# Shaping a nanobody interface against 3-dehydroquinate dehydratase

The target is 3-dehydroquinate dehydratase from Actinomycetes.

Target sequence: MVLSGPNLNFLGRREPGLYGDVTLDQIGERVATEATRLGMTADFRQSNSESELVDAAQEAMSAFDAVIINPAGLSFTSIPLRDALAMLPVPVIEVHITNIMARPAEYLHHSHISPIATAVIMGAGAHGYELALQQAAHLAAEKH

Starting nanobody, numbered sequentially along the chain: EVQLVESGGGLVQAGGSLRLSCVASGINSNLDDMAWYRQPPGNERDWVATIFMEYTHYADSVKGRFTVSRDNAKNTLYLQMNSLEPEDTATYYCWDEFLEIWGQGTLVTVSS

Structure prediction before any mutation:
Amino acid sequence: MVLSGPNLNFLGRREPGLYGDVTLDQIGERVATEATRLGMTADFRQSNSESELVDAAQEAMSAFDAVIINPAGLSFTSIPLRDALAMLPVPVIEVHITNIMARPAEYLHHSHISPIATAVIMGAGAHGYELALQQAAHLAAEKH
Amino acid sequence: EVQLVESGGGLVQAGGSLRLSCVASGINSNLDDMAWYRQPPGNERDWVATIFMEYTHYADSVKGRFTVSRDNAKNTLYLQMNSLEPEDTATYYCWDEFLEIWGQGTLVTVSS
Repeated sequence: MVLSGPNLNFLGRREPGLYGDVTLDQIGERVATEATRLGMTADFRQSNSESELVDAAQEAMSAFDAVIINPAGLSFTSIPLRDALAMLPVPVIEVHITNIMARPAEYLHHSHISPIATAVIMGAGAHGYELALQQAAHLAAEKH
Repeated sequence: EVQLVESGGGLVQAGGSLRLSCVASGINSNLDDMAWYRQPPGNERDWVATIFMEYTHYADSVKGRFTVSRDNAKNTLYLQMNSLEPEDTATYYCWDEFLEIWGQGTLVTVSS
């Protein structure tokens, strides 16, 4: 399962100078292609709703082999999403398009998701989603 | 084309208050992830406050004194600055996170 948090549906669709020029739909296509190459299937979702993301995370308890999530701004605010992800029996891979640790705003350095994530990938742009898929496939091949 | 225009800066005595405004123009502006930064004279631009959806974040130096808010009907971001100190003297900039654009800035001078 690949989850994208609030406002990510506007990637590449806003004025010039955004988080690169790649749309979320294009990221979804890259994810589907990479998943097929790795012998996996991807369920790619985006929501602006904390409760919908919590529900999707809970669905992964039994229906999915890994969760890849870009929580966006909810990384720094959502205890409910953290707790839902922390209960999962599968790898949780946190993704950020930018290197949030290099940003000047101090709150960006304190993700609630990072302490419970299996891995964190930041600063790789849109490619970070494909890297997270590769890591998910690697973990699946090693153990189960 | 999206533009950010700040206003409300000026000279104020220590302990005083100011309210800054940042008006966003353009059809794609939604103000969901906006911030205030400030650049003190001779220094780097520092983060002040962020509004993300219904959540707010503040630098430690301004917590309890500054309040960020928005009015989506007016496409306007606000910074209410109370209990101003000389250290708050800076040019204040509005920032849109997803558009990665700055306003032109508004100067705030706090005299002792």

All structures and changes in binding described here are predictions, and none comes from an experiment.

## CDR2 beside the target's Pro6

The first variant carries M53R in CDR2, and predicted affinity increases. The binder's Met53 packs against Pro6, in a loop of the target. Arg53 keeps that contact and adds a hydrogen bond to the target's backbone at Asn48. Arginine can do both jobs, with a hydrocarbon stem for packing and a tip that donates hydrogen bonds, which probably explains the gain. Elsewhere, the binder's Asp32 now packs against and hydrogen-bonds to the target's Asn7, and the binder's Phe52 reaches the target's Thr77. This variant becomes the working design.

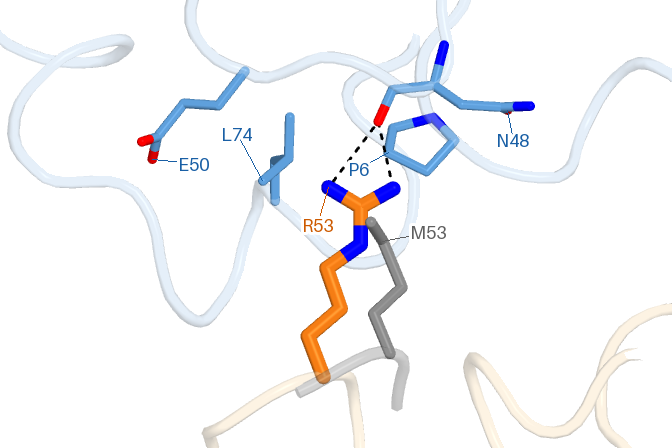
M53R is shown near the target's Pro6, Asn48, Glu50 and Leu74, with the old side chain in gray, the new one in orange and target residues in blue. Dashes in these pictures mark polar contacts in a single prediction; a bond that most other predictions lack is treated as absent in the text.

At the same position, R53P is predicted to impair binding severely. The variant cannot be placed on the target with confidence, so there are no new contacts to inspect. Proline cannot supply arginine's hydrogen bond to the target's Asn48, but neither could methionine, so more is likely involved. Its short ring may fall short of the target's Pro6, or its constrained backbone may distort CDR2. Arg53 stays.

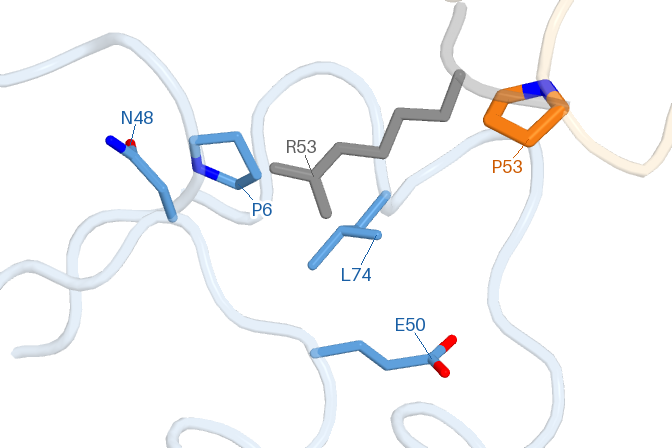
R53P is shown with the target's Pro6, Asn48, Glu50 and Leu74.

## The loops facing Phe10 and the Gly73–Thr77 helix

N28K, in CDR1, is computed to be unfavorable. The binder's Asn28 only grazes the target's Phe10, and Lys28 makes no lasting contact at all. In CDR3, the binder's Phe98 picks up Phe10 while its Leu99 lets go of it. A flexible, charged side chain may have little to offer beside this aromatic ring, although such small shifts do not clearly explain the loss. The working design keeps Asn28.

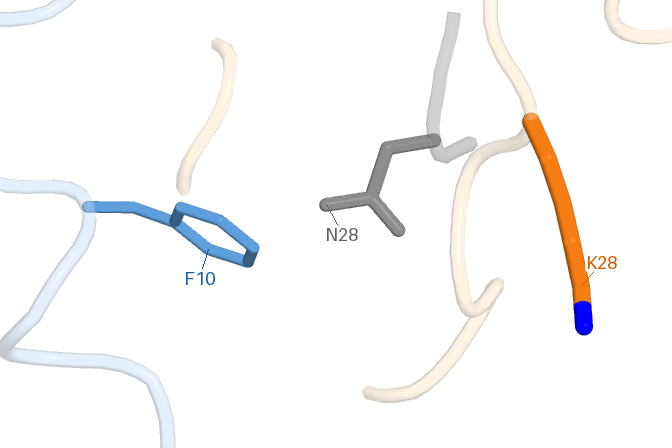
N28K is shown beside the target's Phe10.

D33W/Y55H/H57F, spanning CDR1 and CDR2, gives a predicted gain. The binder's Asp33 makes only glancing contact with the target's Asn7, Gly73 and Tyr107. Trp33 packs against the target's Ala72, Gly73, Phe76 and Tyr107, and hydrogen-bonds to Tyr107. Alanine and glycine leave room for a broad ring to lie close, and tryptophan also brings a hydrogen-bond donor.

In CDR2, His55 rests on the target's Thr77 just as tyrosine did. Phe57 extends histidine's contact with the target's Tyr107 to Phe76 and Thr77, while in CDR3 Leu99 loses the target's Phe10. Fuller coverage of a largely nonpolar surface is a plausible source of the gain, though no single substitution can be credited. All three enter the working design.

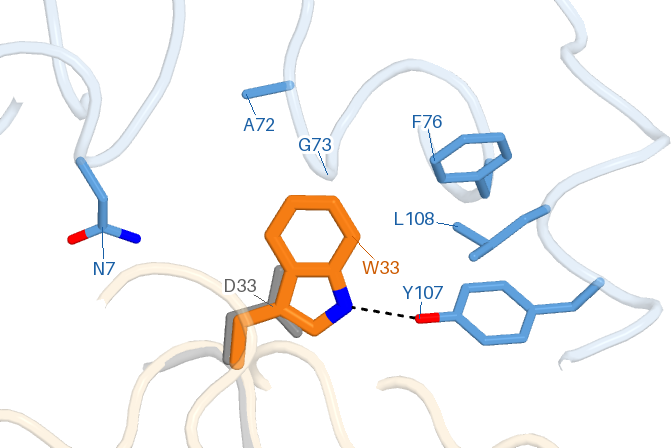
D33W is shown among the target's Asn7, Ala72, Gly73, Phe76, Tyr107 and Leu108.

With F52Y/F57L/F98N, predicted affinity decreases. In CDR2, Tyr52 keeps phenylalanine's contacts with the target's Gly73, Leu74 and Thr77 but loses Pro6. The smaller Leu57 holds the target's Tyr107 and gives up Phe76 and Thr77. In CDR3, the polar Asn98 still touches the target's Asn7 but no longer Leu8. The binder's Asn30 also loses a hydrogen bond to Asn7. Packing thins at every substituted position, so the cost may be shared, and the variant is set aside.

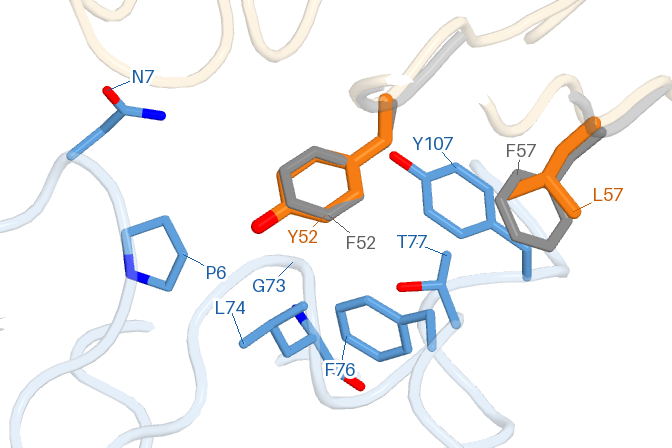
F52Y and F57L are shown with the target's Pro6, Gly73, Leu74, Phe76, Thr77 and Tyr107.

S29A/F98I is predicted to improve binding. Position 29, in CDR1, has no steady contact with the target as either serine or alanine. In CDR3, Ile98 retains phenylalanine's packing on the target's Asn7 and Leu8 and adds Phe10. A compact, branched side chain may fit this hydrophobic spot better than a flat ring.

Other contacts shift too. The binder's Leu99 regains the target's Phe10, and framework Trp47 meets the target's Pro104. The binder's Glu100 trades contacts with the target's Leu18 and Tyr19 for a hydrogen bond from its own backbone to the target's Arg14. The contacts point toward position 98, but Ala29 could contribute through loop shape. Both substitutions are carried forward.

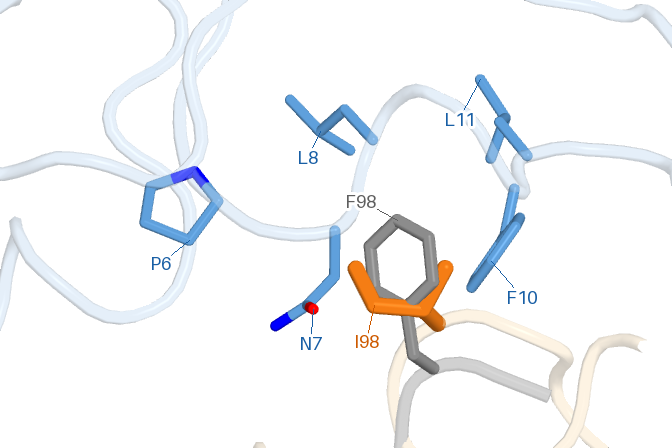
F98I is shown with the target's Pro6, Asn7, Leu8, Phe10 and Leu11.

A large predicted loss follows from D32N/W33F/H55Y. The binder's Asp32 packs against and hydrogen-bonds to the target's Asn7, whereas Asn32, similar in size but uncharged, makes no stable contact. Phe33 only brushes the target's Asn7, Gly73 and Tyr107, giving up tryptophan's packing and its hydrogen bond to Tyr107. Tyr55 sits on the target's Thr77 as histidine did. The binder's Asn28 and Phe52 also lose the target's Phe10 and Pro6, respectively. The CDR1 pair is the likelier cause, suggesting that even conservative replacements can lack the necessary charge or reach. The working design is unchanged.

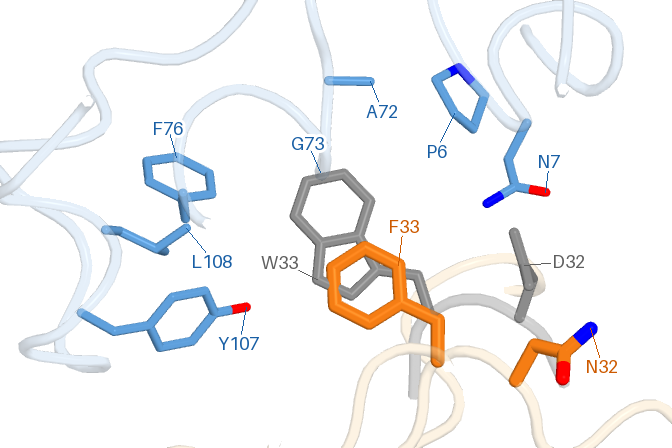
W33F and D32N are shown near the target's Asn7, Ala72, Gly73, Phe76 and Tyr107.

F52L/F57L/L99S is computed to be strongly unfavorable. In CDR2, Leu52 keeps the target's Gly73 and Thr77 and finds Phe76, but loses Pro6 and Leu74. Leu57 again touches only the target's Tyr107. In CDR3, Leu99 packs on the target's Phe10 and Arg14, while Ser99 scarcely reaches Arg14. Packing also lapses at the binder's Asn28, Asp32 and Trp47. Shrinking these hydrophobic side chains together probably loosens the whole interface, and none of the substitutions is kept.

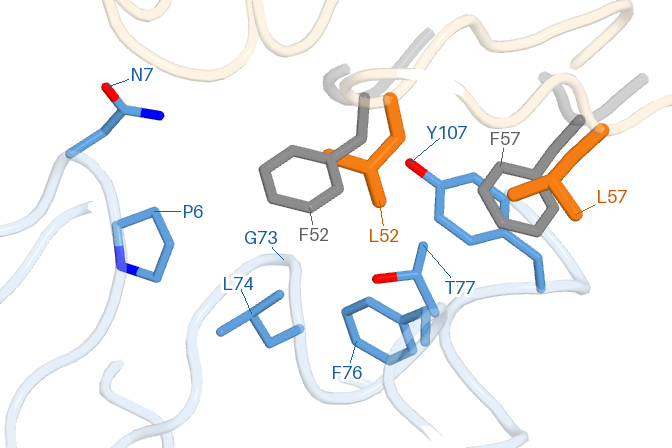
F52L and F57L are shown with the target's Pro6, Gly73, Leu74, Phe76, Thr77 and Tyr107.

For N28I/I98F/L99N, predicted affinity falls. In CDR1 of the working design, Asn28 now packs on the target's Phe10 and hydrogen-bonds to the backbone of the target's Arg13. Ile28 can keep only the packing. In CDR3, both Phe98 and Asn99 lose the target's Phe10, and Asn99 barely meets Arg14. The binder's Glu100 also loses its bond to Arg14. Some contacts appear, including a hydrogen bond from the binder's Glu97 to the target's Tyr19, but they seemingly do not make up for the weaker hold around Phe10. This variant is dropped.

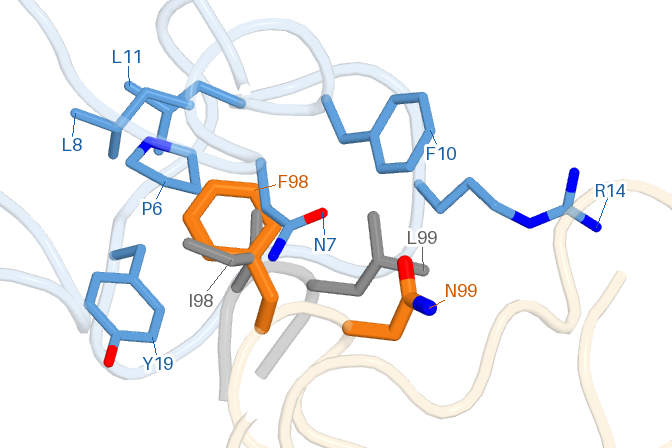
I98F and L99N are shown near the target's Asn7, Leu8, Phe10, Arg14 and Tyr19.

## Positions near Tyr107, Thr77 and Arg103

D32S/W33N/T50K brings a steep drop in predicted affinity. No reliable complex emerges for this variant. It replaces the binder's Asp32, which bonds to the target's Asn7, and Trp33, which covers the target's Ala72, Gly73 and Phe76, with smaller polar residues. It also puts lysine in CDR2 where Thr50 packs on the target's Tyr107. Any of these could be disruptive, and the working design stays as it is.

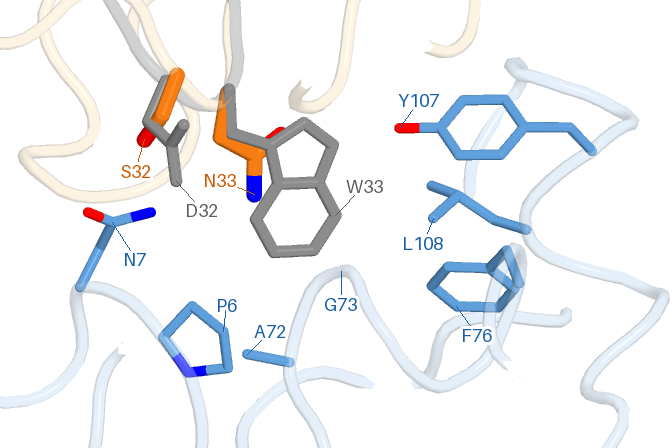
W33N and D32S are shown near the target's Asn7, Ala72, Gly73, Phe76 and Tyr107, with the variant overlaid on the earlier design's pose.

T50K on its own is also predicted to impair binding severely. Again the nanobody finds no convincing position on the target. The binder's Thr50 lies against the target's Tyr107, where a long, charged side chain may be hard to accommodate. This substitution is enough to produce a large loss, so the previous variant says little about Ser32 or Asn33. Thr50 is retained.

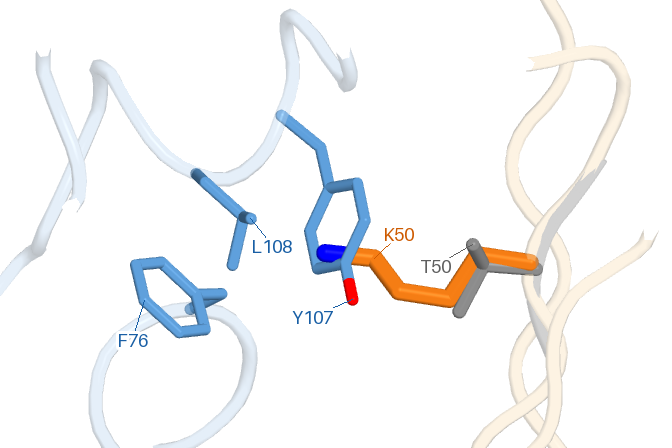
T50K is shown with the target's Phe76, Tyr107 and Leu108, with the variant overlaid on the earlier design's pose.

H55N leaves predicted affinity essentially unchanged. In CDR2, Asn55 packs on the target's Thr77, as histidine and tyrosine both do. This contact apparently needs no ring, which suggests a tolerant position. The working design keeps His55.

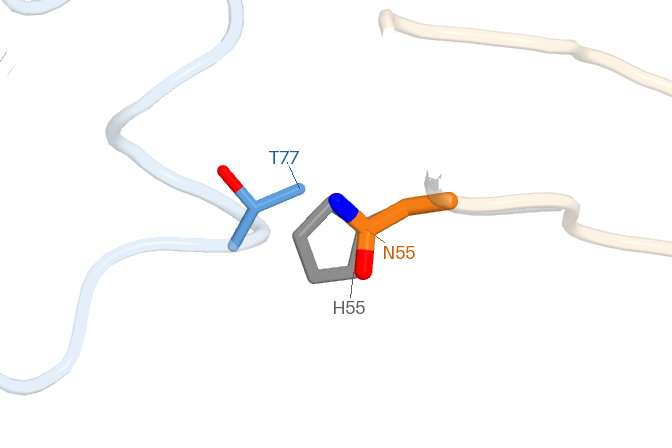
H55N is shown beside the target's Thr77.

The pair T50I/E97D is computed to be highly unfavorable. Yet the binder's Ile50 still packs on the target's Tyr107, and in CDR3 Asp97 preserves glutamate's salt bridge with the target's Arg103. Elsewhere, the binder's Asn28 and Trp47 lose the target's Phe10 and Pro104, while its Trp33 and Glu100 gain packing on the target's Tyr107 and Tyr19. These contacts do not account for so large a loss. Isoleucine's extra bulk or aspartate's shorter reach might strain the fit, but the two cannot be separated here. Neither is adopted.

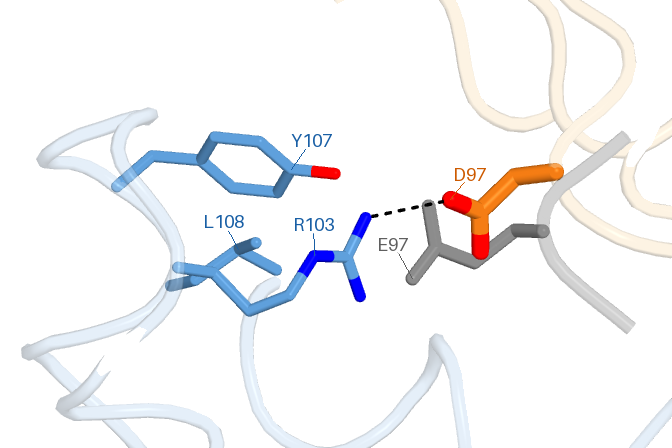
E97D is shown with the target's Arg103, Tyr107 and Leu108.

## Side chains along Asn7 and Phe76

N28Y/F57W/I98Y results in a predicted loss. In CDR1, Tyr28 packs on the target's Phe10 and Arg13 but lacks asparagine's hydrogen bond. In CDR2, Trp57 touches the same target residues as phenylalanine. In CDR3, Tyr98 packs on the target's Pro6 and Asn7 and bonds to the backbone of Pro6, abandoning Leu8 and Phe10. The binder's Asp32, Phe52 and Leu99 each lose some packing as well. The larger rings may displace their neighbors more than they add, and the variant is not carried forward.

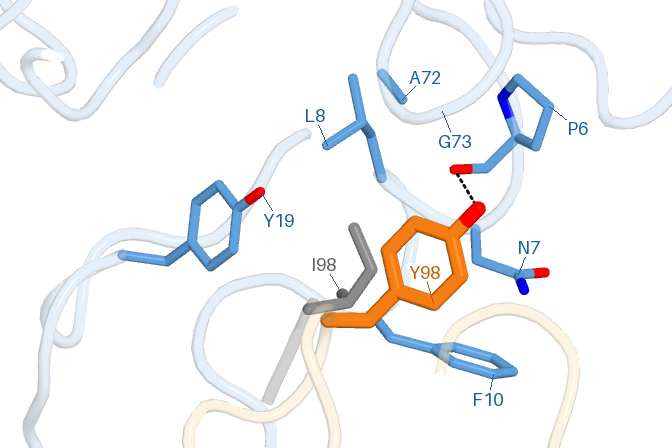
I98Y is shown near the target's Pro6, Asn7, Leu8, Phe10 and Tyr19.

F52L/F57Y, both in CDR2, is predicted to impair binding. Leu52 again exchanges the target's Pro6 and Leu74 for Phe76. Tyr57 keeps the target's Tyr107 and forms a hydrogen bond to the backbone of Phe76, but gives up packing on Phe76 and Thr77. The binder's Asp32 and Ile98 lose packing on the target's Asn7 and Leu8, respectively. The new bond apparently cannot offset the lost nonpolar contact, and both phenylalanines remain.

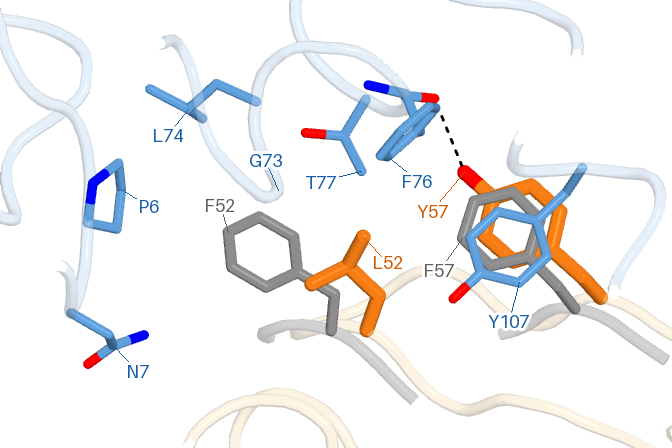
F52L and F57Y are shown with the target's Pro6, Gly73, Leu74, Phe76, Thr77 and Tyr107.

## The interface as a whole

The best design carries S29A/D33W/M53R/Y55H/H57F/F98I. Its predicted affinity is far higher than that of the starting nanobody, and its interface is modelled with confidence.

Final sequence: EVQLVESGGGLVQAGGSLRLSCVASGINANLDWMAWYRQPPGNERDWVATIFREHTFYADSVKGRFTVSRDNAKNTLYLQMNSLEPEDTATYYCWDEILEIWGQGTLVTVSS

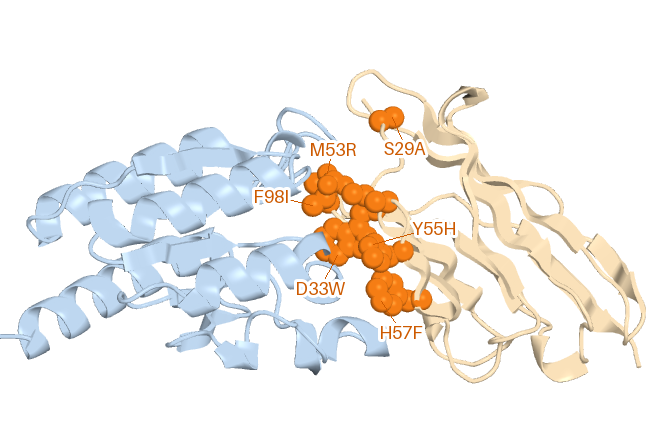
The final complex is shown with the target in pale blue, the binder in pale orange and the side chains that differ from the start as orange spheres.

The predictions favor broad aromatic coverage of the target's surface from Ala72 to Thr77 and around Tyr107. The binder's Trp33, Phe52 and Phe57 provide it, with framework Trp47 lying along the target's Pro104 to Tyr107. Around the target's Leu8, Phe10 and Arg14, they favor aliphatic side chains, the binder's Ile98 and Leu99.

The favored polar contacts link the binder's Arg53 to the target's Asn48 backbone, Asp32 to the target's Asn7, Asn28 to the target's Arg13 backbone, and Glu97 to the target's Arg103. The binder's position 50 does best as threonine among the residues tried, while position 55 accepts histidine or asparagine about equally.

The clearest things to avoid in the binder are proline at 53 and lysine at 50, and less sharply lysine at 28. On the weaker evidence of combined substitutions, the predictions also disfavor smaller side chains at 33, 52 and 57, polar ones at 98 and 99, and hydroxyl groups added at the expense of existing packing.